# Shaping a nanobody against a GIY-YIG nuclease

A tryptophan sits on a β-strand of our target, a GIY-YIG nuclease family protein from Variovorax boronicumulans. Around it lie a proline-rich loop, a neighboring strand and a helix bearing a glutamate. The binder facing this site is a nanobody.

Target sequence: MPRTQPDPQPAPIPAPYWLYLLECEGGVYYAGIALDVEQRFFQHVFGLGAKFTRARPPLRVLAARVYPDKGAALRAELKVKALPRIRKLAFFEADT

Starting nanobody: EVQLVESGGGLVQAGGSLRLSCVASGIDASLKGAAWYRQPPGNERDWVATIDGSNIYYADSVKGRFTVSRDNAKNTLYLQMNSLEPEDTATYYCWDVLRLIWGQGTLVTVSS

This is the structural model for those sequences.
């Protein structure tokens, strides 16, 4: 059933979370989540992101999927991280 | 190189409707994950709506009034805005998540 009236809310909730897949130096992939993929991508580029991407800087965003909240994105991140490399990209193309 | 161009903005009275378009042009210009944002005059950019394939999410302030759709054959993202309110006045921007690029924006002014 669709929602028929808004709830009272404090400050607006930020944009939904993205799950993203980076292609990094050496042809390896890195999965992560972010509210702002652009900001997070450049954090990785400048060595402010993660130990993995400091060692192997990102080259581009290969794929992204949107989730309604951080918890949903985190659960999806766990799934994609558990996949072998050759199946990671296909995870992002499911249901589309 | 891909560029995003928004259009369809203008002046409309409260209660009215507008349809914004975002056309991606260039080689391999498909839109796979995209969003609409808006920046009211003198304010920070606010998220409006996001689409990836069949998943679509809206900010609470526009839910039920705005609809996002996509025409993959035309590499075009749409924002249908109904029941417009003066608080919807803003420059509206299209954003492509994979290419990390923004359009130039289209101004929407809603008068009372």

Every structure here is a computer model, and every gain, loss or tie in binding is calculated rather than measured. Each mutant is built on and compared with the template, the best design so far. Replacements are always in the nanobody, and numbering runs sequentially along each chain, not by an antibody scheme.

## 1. What do four replacements across the CDRs do?

The mutant combines G to D at position 33, D to G at 52, S to A at 54 and L to S at 100. G33 and S54 only graze the target. D52 forms a salt bridge with target R65 and a hydrogen bond to the V66 backbone, while L100 rests on target V37, E38, F41 and V61.

Predicted binding is sharply reduced, and no reliable pose emerges. Stripping two well-connected side chains is a plausible cause, though no replacement is isolated.

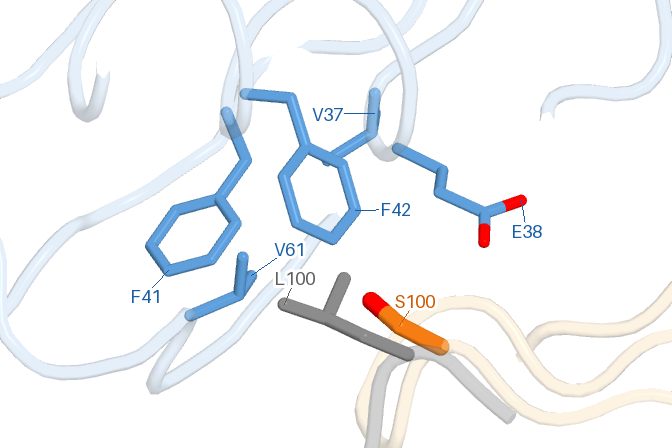
L to S at position 100 near target V37, E38, F41 and V61, with the old side chain gray, the new one orange and target residues blue. Dashes in these pictures mark polar contacts in a single prediction; the text goes by what most predictions agree on, which may be fewer bonds.

## 2. Does position 99 matter?

R to N at position 99 changes a CDR3 residue with no lasting target contact.

Predicted binding improves, and this mutant becomes the template. N99 makes no lasting contact either, so the contacts leave the gain unexplained.

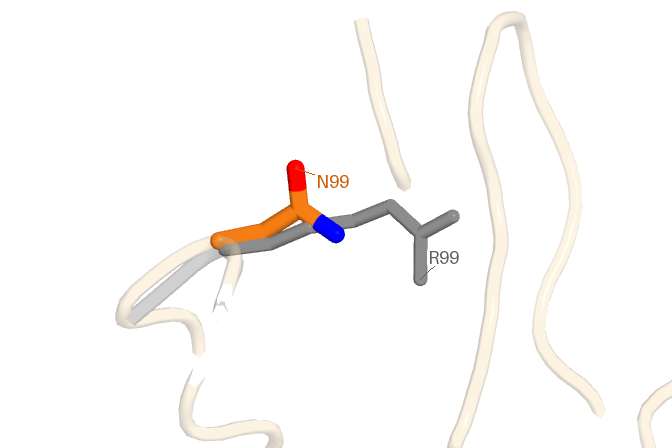
R to N at position 99, with no target residue close enough to draw.

## 3. What does a methyl group do at position 33?

G to A at position 33 enlarges a CDR1 residue that just brushes the target's tryptophan, W18.

Modelled binding is reduced. A33 now lies against W18, but nanobody W95 trades that ring for target E38, and the contact with target A64 passes from nanobody V97 to L98. In this template, the methyl may compete with W95 for room.

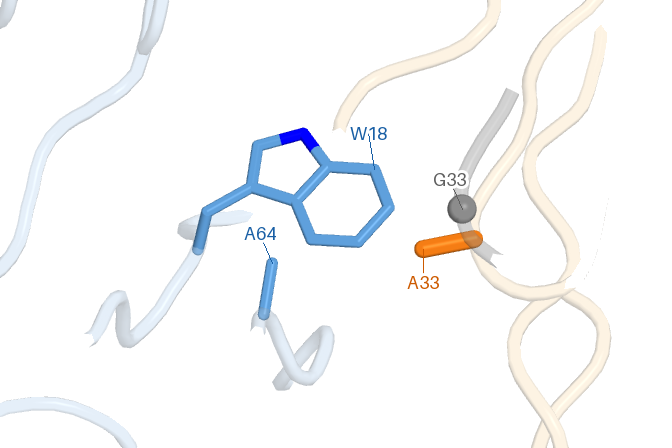
G to A at position 33, beside target W18 and A64.

## 4. How do two phenylalanines and two valines fare?

This mutant has G to F at position 33, I to V at 51, S to V at 54 and W to F at 95. Nanobody W95 leans on target W18, which G33 and I51 only skim; S54 grazes target D95.

Predicted binding falls steeply, with no dependable pose. A ring at 33 might crowd W18, but the four effects cannot be separated.

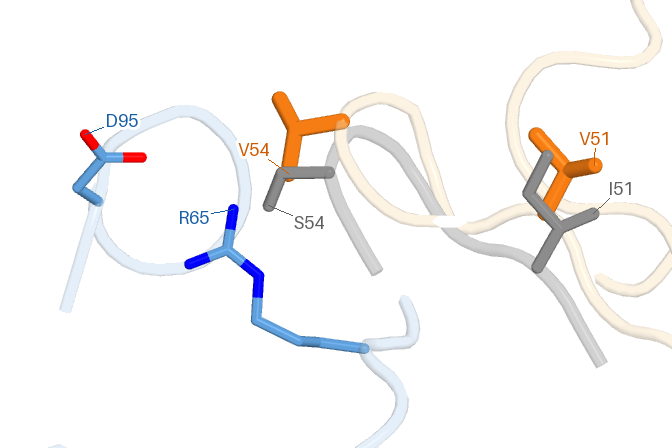
S to V at position 54 and I to V at 51, with target R65 and D95.

## 5. How does a ring behave at position 98?

L to F at position 98 alters a CDR3 residue resting on target A63.

The model gives reduced binding. F98 keeps A63 and adds target L62, so reaching more residues is not enough. A rigid ring may fit this strand less well than a branched aliphatic chain.

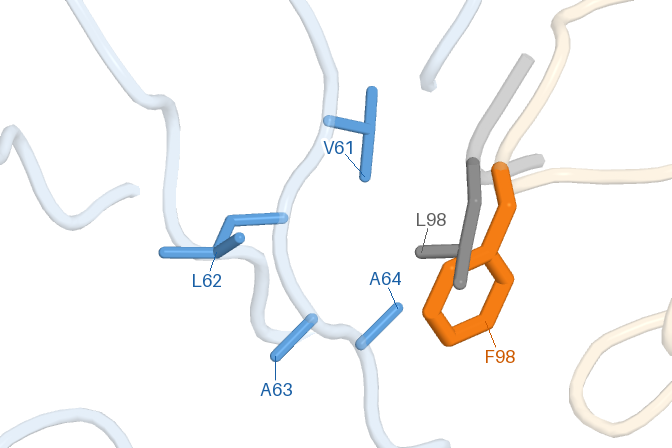
L to F at position 98, along target V61 to A64.

## 6. What about a ring at position 34?

A to F at position 34 replaces a CDR1 residue at the fringe of target W18.

The result is a large reduction in predicted binding. F34 has no persistent target contact, so any clash probably lies within the nanobody.

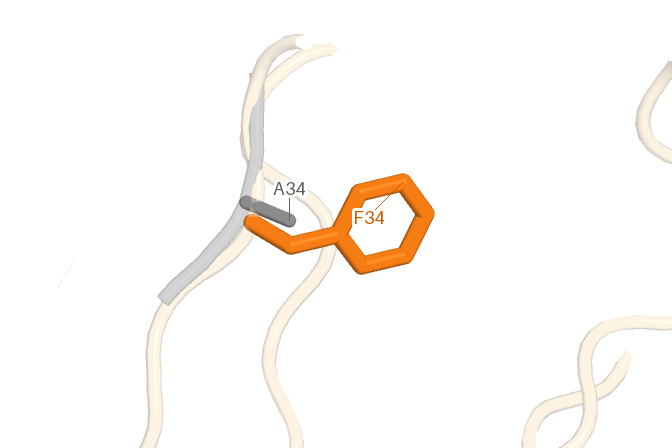
A to F at position 34, with no target residue near enough to show.

## 7. How do CDR1 and CDR3 replacements act together?

Here G to A at position 33 and A to F at 34 join W to F at 95 and L to I at 98. In the template, G33 and A34 brush target W18, W95 rests on it, and L98 meets target A63.

Predicted binding is improved, and all four carry forward. A33 covers W18, F95 meets target E38, and I98 spans target V61 and A63; F34 still has no stable contact. Nanobody D52 gains W18 and a salt bridge to target R65, while Y57, V97 and L100 lose target Y67, A64 and V37, respectively.

The replacements at 33 and 34 each hurt alone, so context matters. Perhaps the smaller ring at 95 makes room for them, though no single replacement can take the credit.

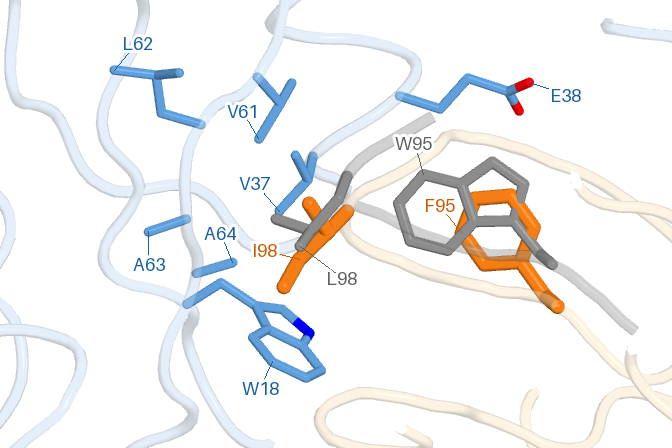
L to I at position 98 and W to F at 95, with target W18, E38, V61 and A63.

## 8. Charged or neutral at position 52?

D to Q at position 52 changes the CDR2 residue that touches target W18, R65 and V66, pairing with the R65 charge and hydrogen-bonding to the V66 backbone.

Computed binding improves, giving a new template. Q52 gives up the salt bridge and W18 but hydrogen-bonds to the backbone of both target A64 and V66, and nanobody N55 settles against V66. An amide both donates and accepts hydrogen bonds, which likely suits a strand edge.

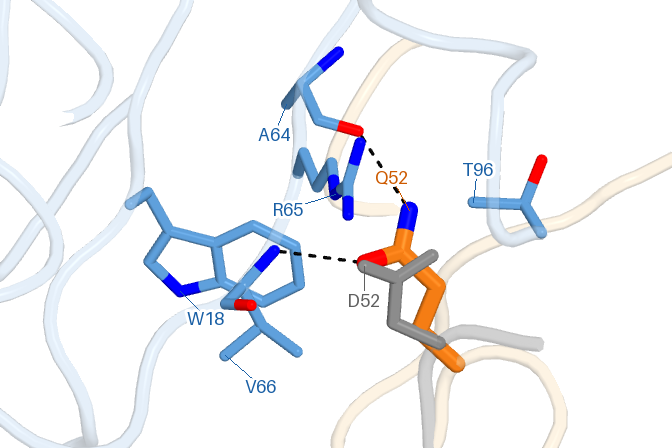
D to Q at position 52, near target W18, A64, R65 and V66.

## 9. What follows from reworking CDR2 along with position 98?

The replacements are T to W at position 50, Y to Q at 57, A to L at 59 and I to M at 98. T50 contacts target W18, Y57 covers target P16, V66 and P68, A59 grazes target I13, and I98 lies along target V61, A63 and A64.

Predicted binding is greatly reduced, and the pose is too uncertain to read. Added bulk at 50 or the lost ring at 57 could be responsible.

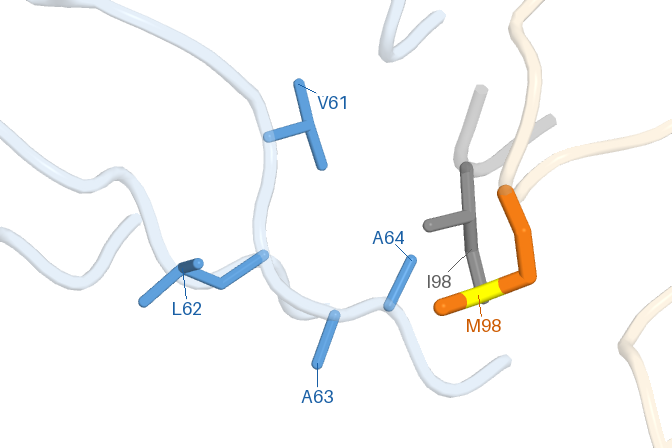
I to M at position 98, beside target V61 to A64.

## 10. What do asparagine and proline do in CDR1?

L to N at position 31 comes with K to P at 32. L31 has no regular target contact, and K32 only brushes target E93.

The pair improves predicted binding and enters the template. N31 hydrogen-bonds to the backbone of target F92 and rests on E93 and A94, while P32 makes no lasting contact. Nanobody Q52 keeps its hydrogen bonds but loses its packing on target R65 and V66, and D60 leaves target I13. The new anchor may help, as may a loop stiffened by proline; neither is tested alone.

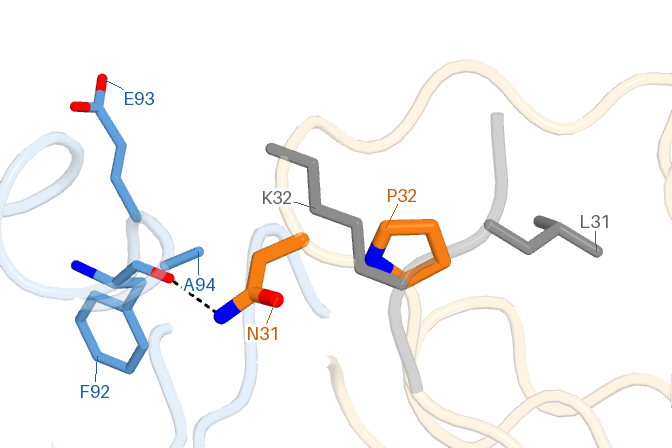
L to N at position 31 and K to P at 32 near target F92, E93 and A94, with the old binder laid onto the new pose.

## 11. How does an acid fare at position 57?

Y to D at position 57 swaps out the ring lying across target P16, V66 and P68.

Modelled binding drops sharply. D57 retains only P16, and the pose shifts. A short, charged side chain is probably a poor cover for this nonpolar patch.

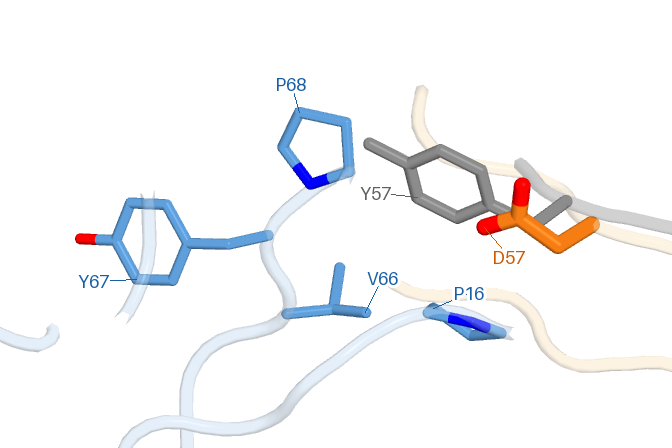
Y to D at position 57, with target P16, V66, Y67 and P68.

## 12. What does an extra carbon do at position 97?

V to L at position 97 lengthens a CDR3 side chain touching target W18 and V37.

Predicted binding is much reduced. L97 touches the same residues, so the contacts alone give no reason; a tight space is one possibility.

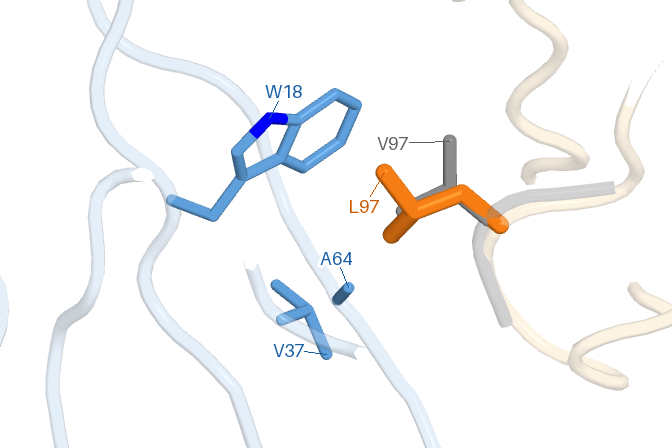
V to L at position 97, near target W18, V37 and A64.

## 13. And a smaller side chain there?

V to A at position 97 trims the same contact with target W18 and V37.

Predicted binding is reduced, though less than with leucine. A97 keeps W18 but misses V37, and nanobody I98 loses target A63. Valine appears to fill the space without overfilling it.

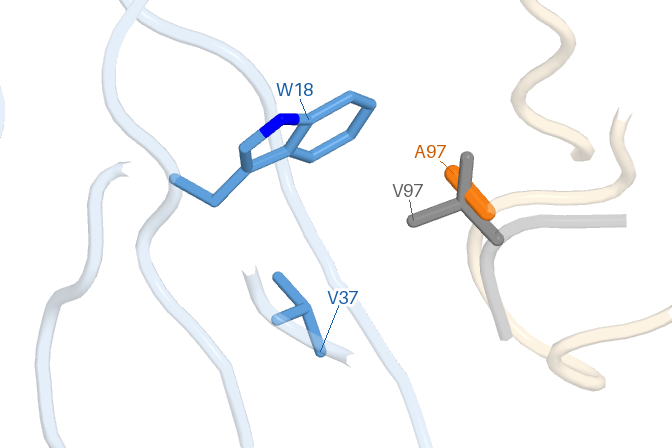
V to A at position 97, beside target W18 and V37.

## 14. Aromatic or aliphatic at position 95?

F to L at position 95 removes the ring resting on target E38.

Computed binding is essentially unchanged, and the template keeps F95. L95 has no sustained target contact and nanobody L100 loses target V61, suggesting that these contacts contribute little.

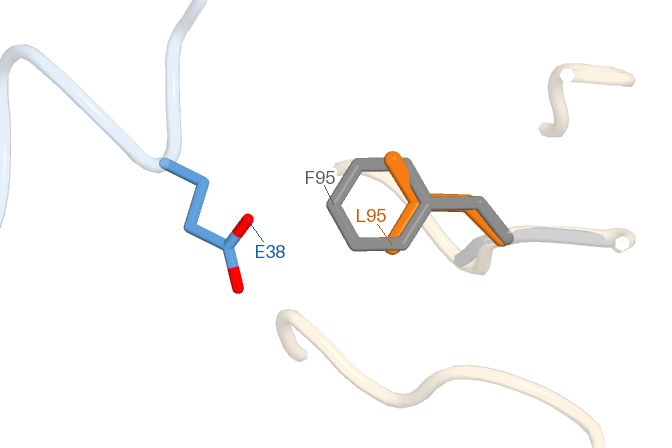
F to L at position 95, next to target E38.

## 15. What do nonpolar residues do at 30 and 52?

S to L at position 30 accompanies Q to I at 52. S30 skims target E93, while Q52 bonds to the backbone of target A64 and V66.

Predicted binding suffers a large reduction, and no trustworthy pose is found. Isoleucine's side chain cannot make those hydrogen bonds, the likelier cause, although L30 may contribute.

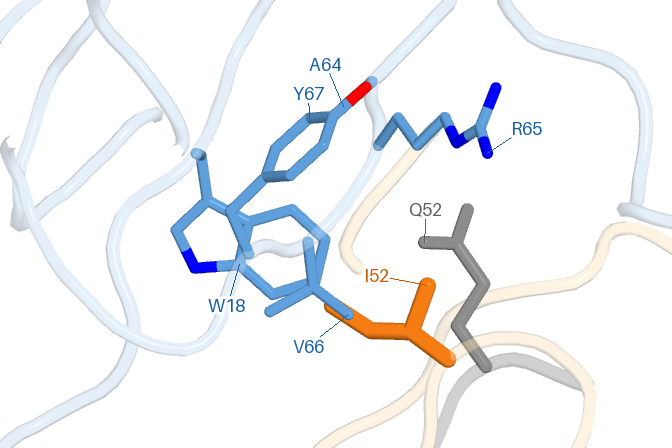
Q to I at position 52 near target A64, R65 and V66, with the mutant laid onto the earlier design's pose.

## 16. What if 95 and 98 return to their starting residues?

The mutant has F to W at position 95 and I to L at 98. F95 meets target E38, and I98 meets target A63 and A64.

Modelled binding is heavily reduced. Both new residues keep those partners, but nanobody W102 loses its hydrogen bond to E38. Tryptophan may be too bulky alongside A33 and F34, which would fit mutants 3, 6 and 7, but L98 is not ruled out.

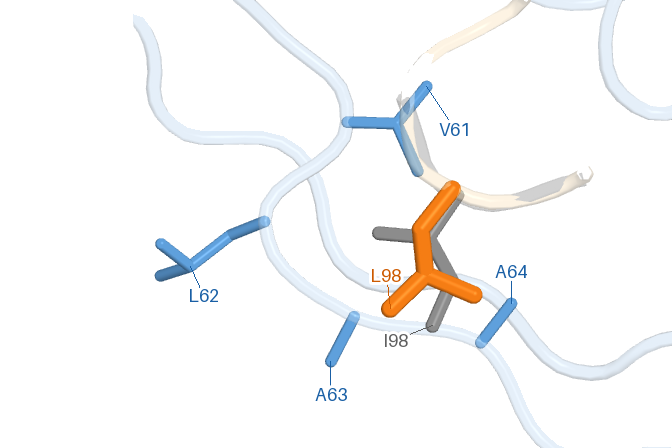
I to L at position 98, along target V61 to A64.

## 17. What does the side chain at position 100 contribute?

L to G at position 100 deletes a CDR3 side chain lying on target E38, F41 and V61.

Predicted binding is reduced. G100 only grazes E38, presumably leaving the nonpolar surface of F41 and V61 uncovered.

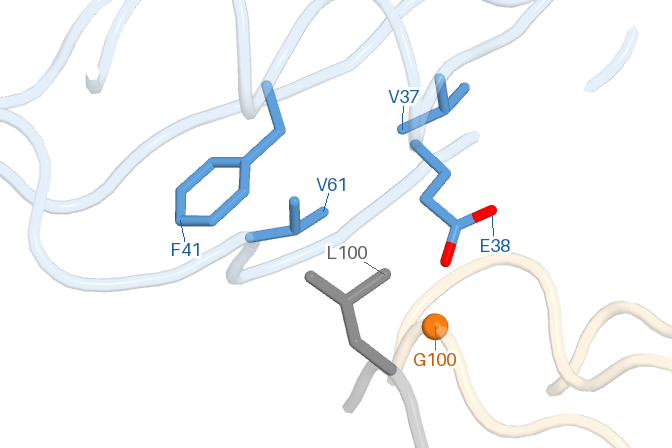
L to G at position 100, with target V37, E38, F41 and V61.

## 18. How does a larger ring sit at position 57?

Y to W at position 57 enlarges the aromatic group over target P16, V66 and P68.

A steep reduction in predicted binding follows. W57 holds only V66 and the pose moves, with nanobody N31 losing target E93 and I98 losing target A64. Together with the aspartate result, this suggests that the patch selects for shape as well as nonpolar surface.

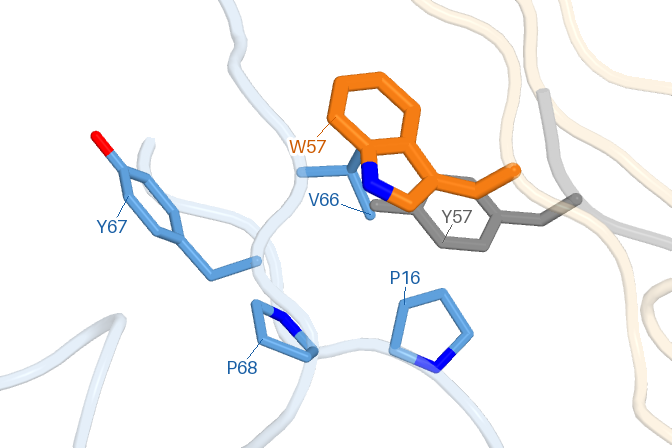
Y to W at position 57, near target P16, V66, Y67 and P68.

## 19. What does a charge do at position 30?

S to D at position 30 changes a CDR1 residue in light contact with target E93.

Predicted binding stays about the same, so the template stands. D30 sits near the like charge of E93, but water may screen the repulsion at this edge.

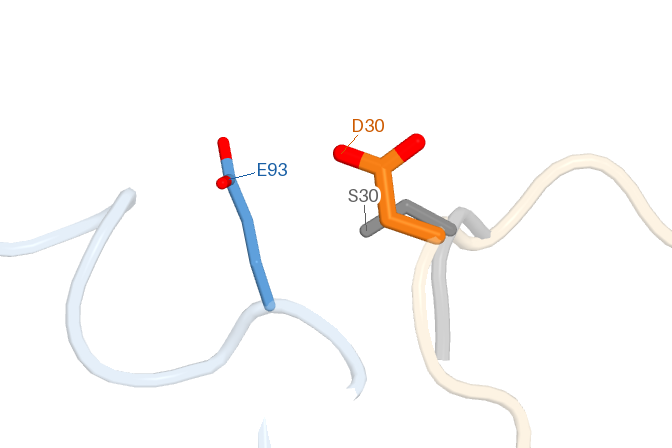
S to D at position 30, beside target E93.

## What this target wants from a binder

The best design overall is mutant 10, with a confidently modelled interface and predicted binding greatly improved over the start. It carries N31, P32, A33, F34, Q52, F95, I98 and N99.

Final nanobody: EVQLVESGGGLVQAGGSLRLSCVASGIDASNPAFAWYRQPPGNERDWVATIQGSNIYYADSVKGRFTVSRDNAKNTLYLQMNSLEPEDTATYYCFDVINLIWGQGTLVTVSS

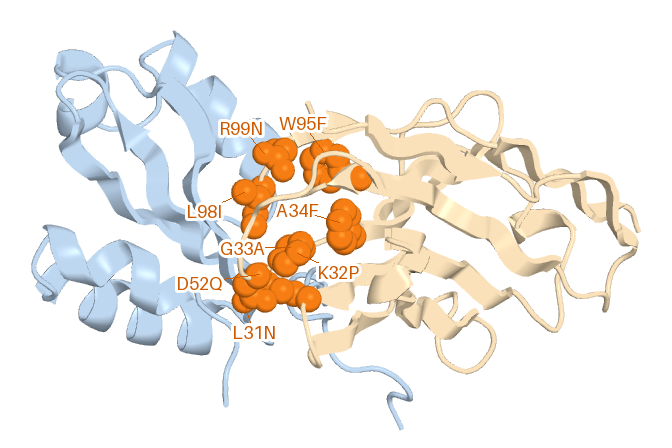
The whole final complex, with the target pale blue, the binder pale orange and side chains that differ from the start as orange spheres.

The predictions favor closely fitted side chains on the target's nonpolar patches: valine at nanobody position 97 against W18 and V37, tyrosine at 57 across P16, V66 and P68, and leucine at 100 over F41 and V61. Nanobody A33 and T50 also cover target W18, and I98 lies on target A63 and A64. In the framework, W47 rests on target A15 and P16 and W102 hydrogen-bonds to target E38, though neither is varied here.

Where the target offers backbone, the models favor amides: glutamine at 52 for A64 and V66, and asparagine at 31, introduced with P32, for F92. They also prefer asparagine to arginine at 99, for no visible reason, and tolerate aspartate at 30 and leucine at 95.

The predictions argue against leucine or alanine at 97, aspartate or tryptophan at 57, phenylalanine at 98 and glycine at 100. Positions 33, 34, 95 and 98 are best treated as a set, since A33 and F34 are favored only in the company of F95 and I98.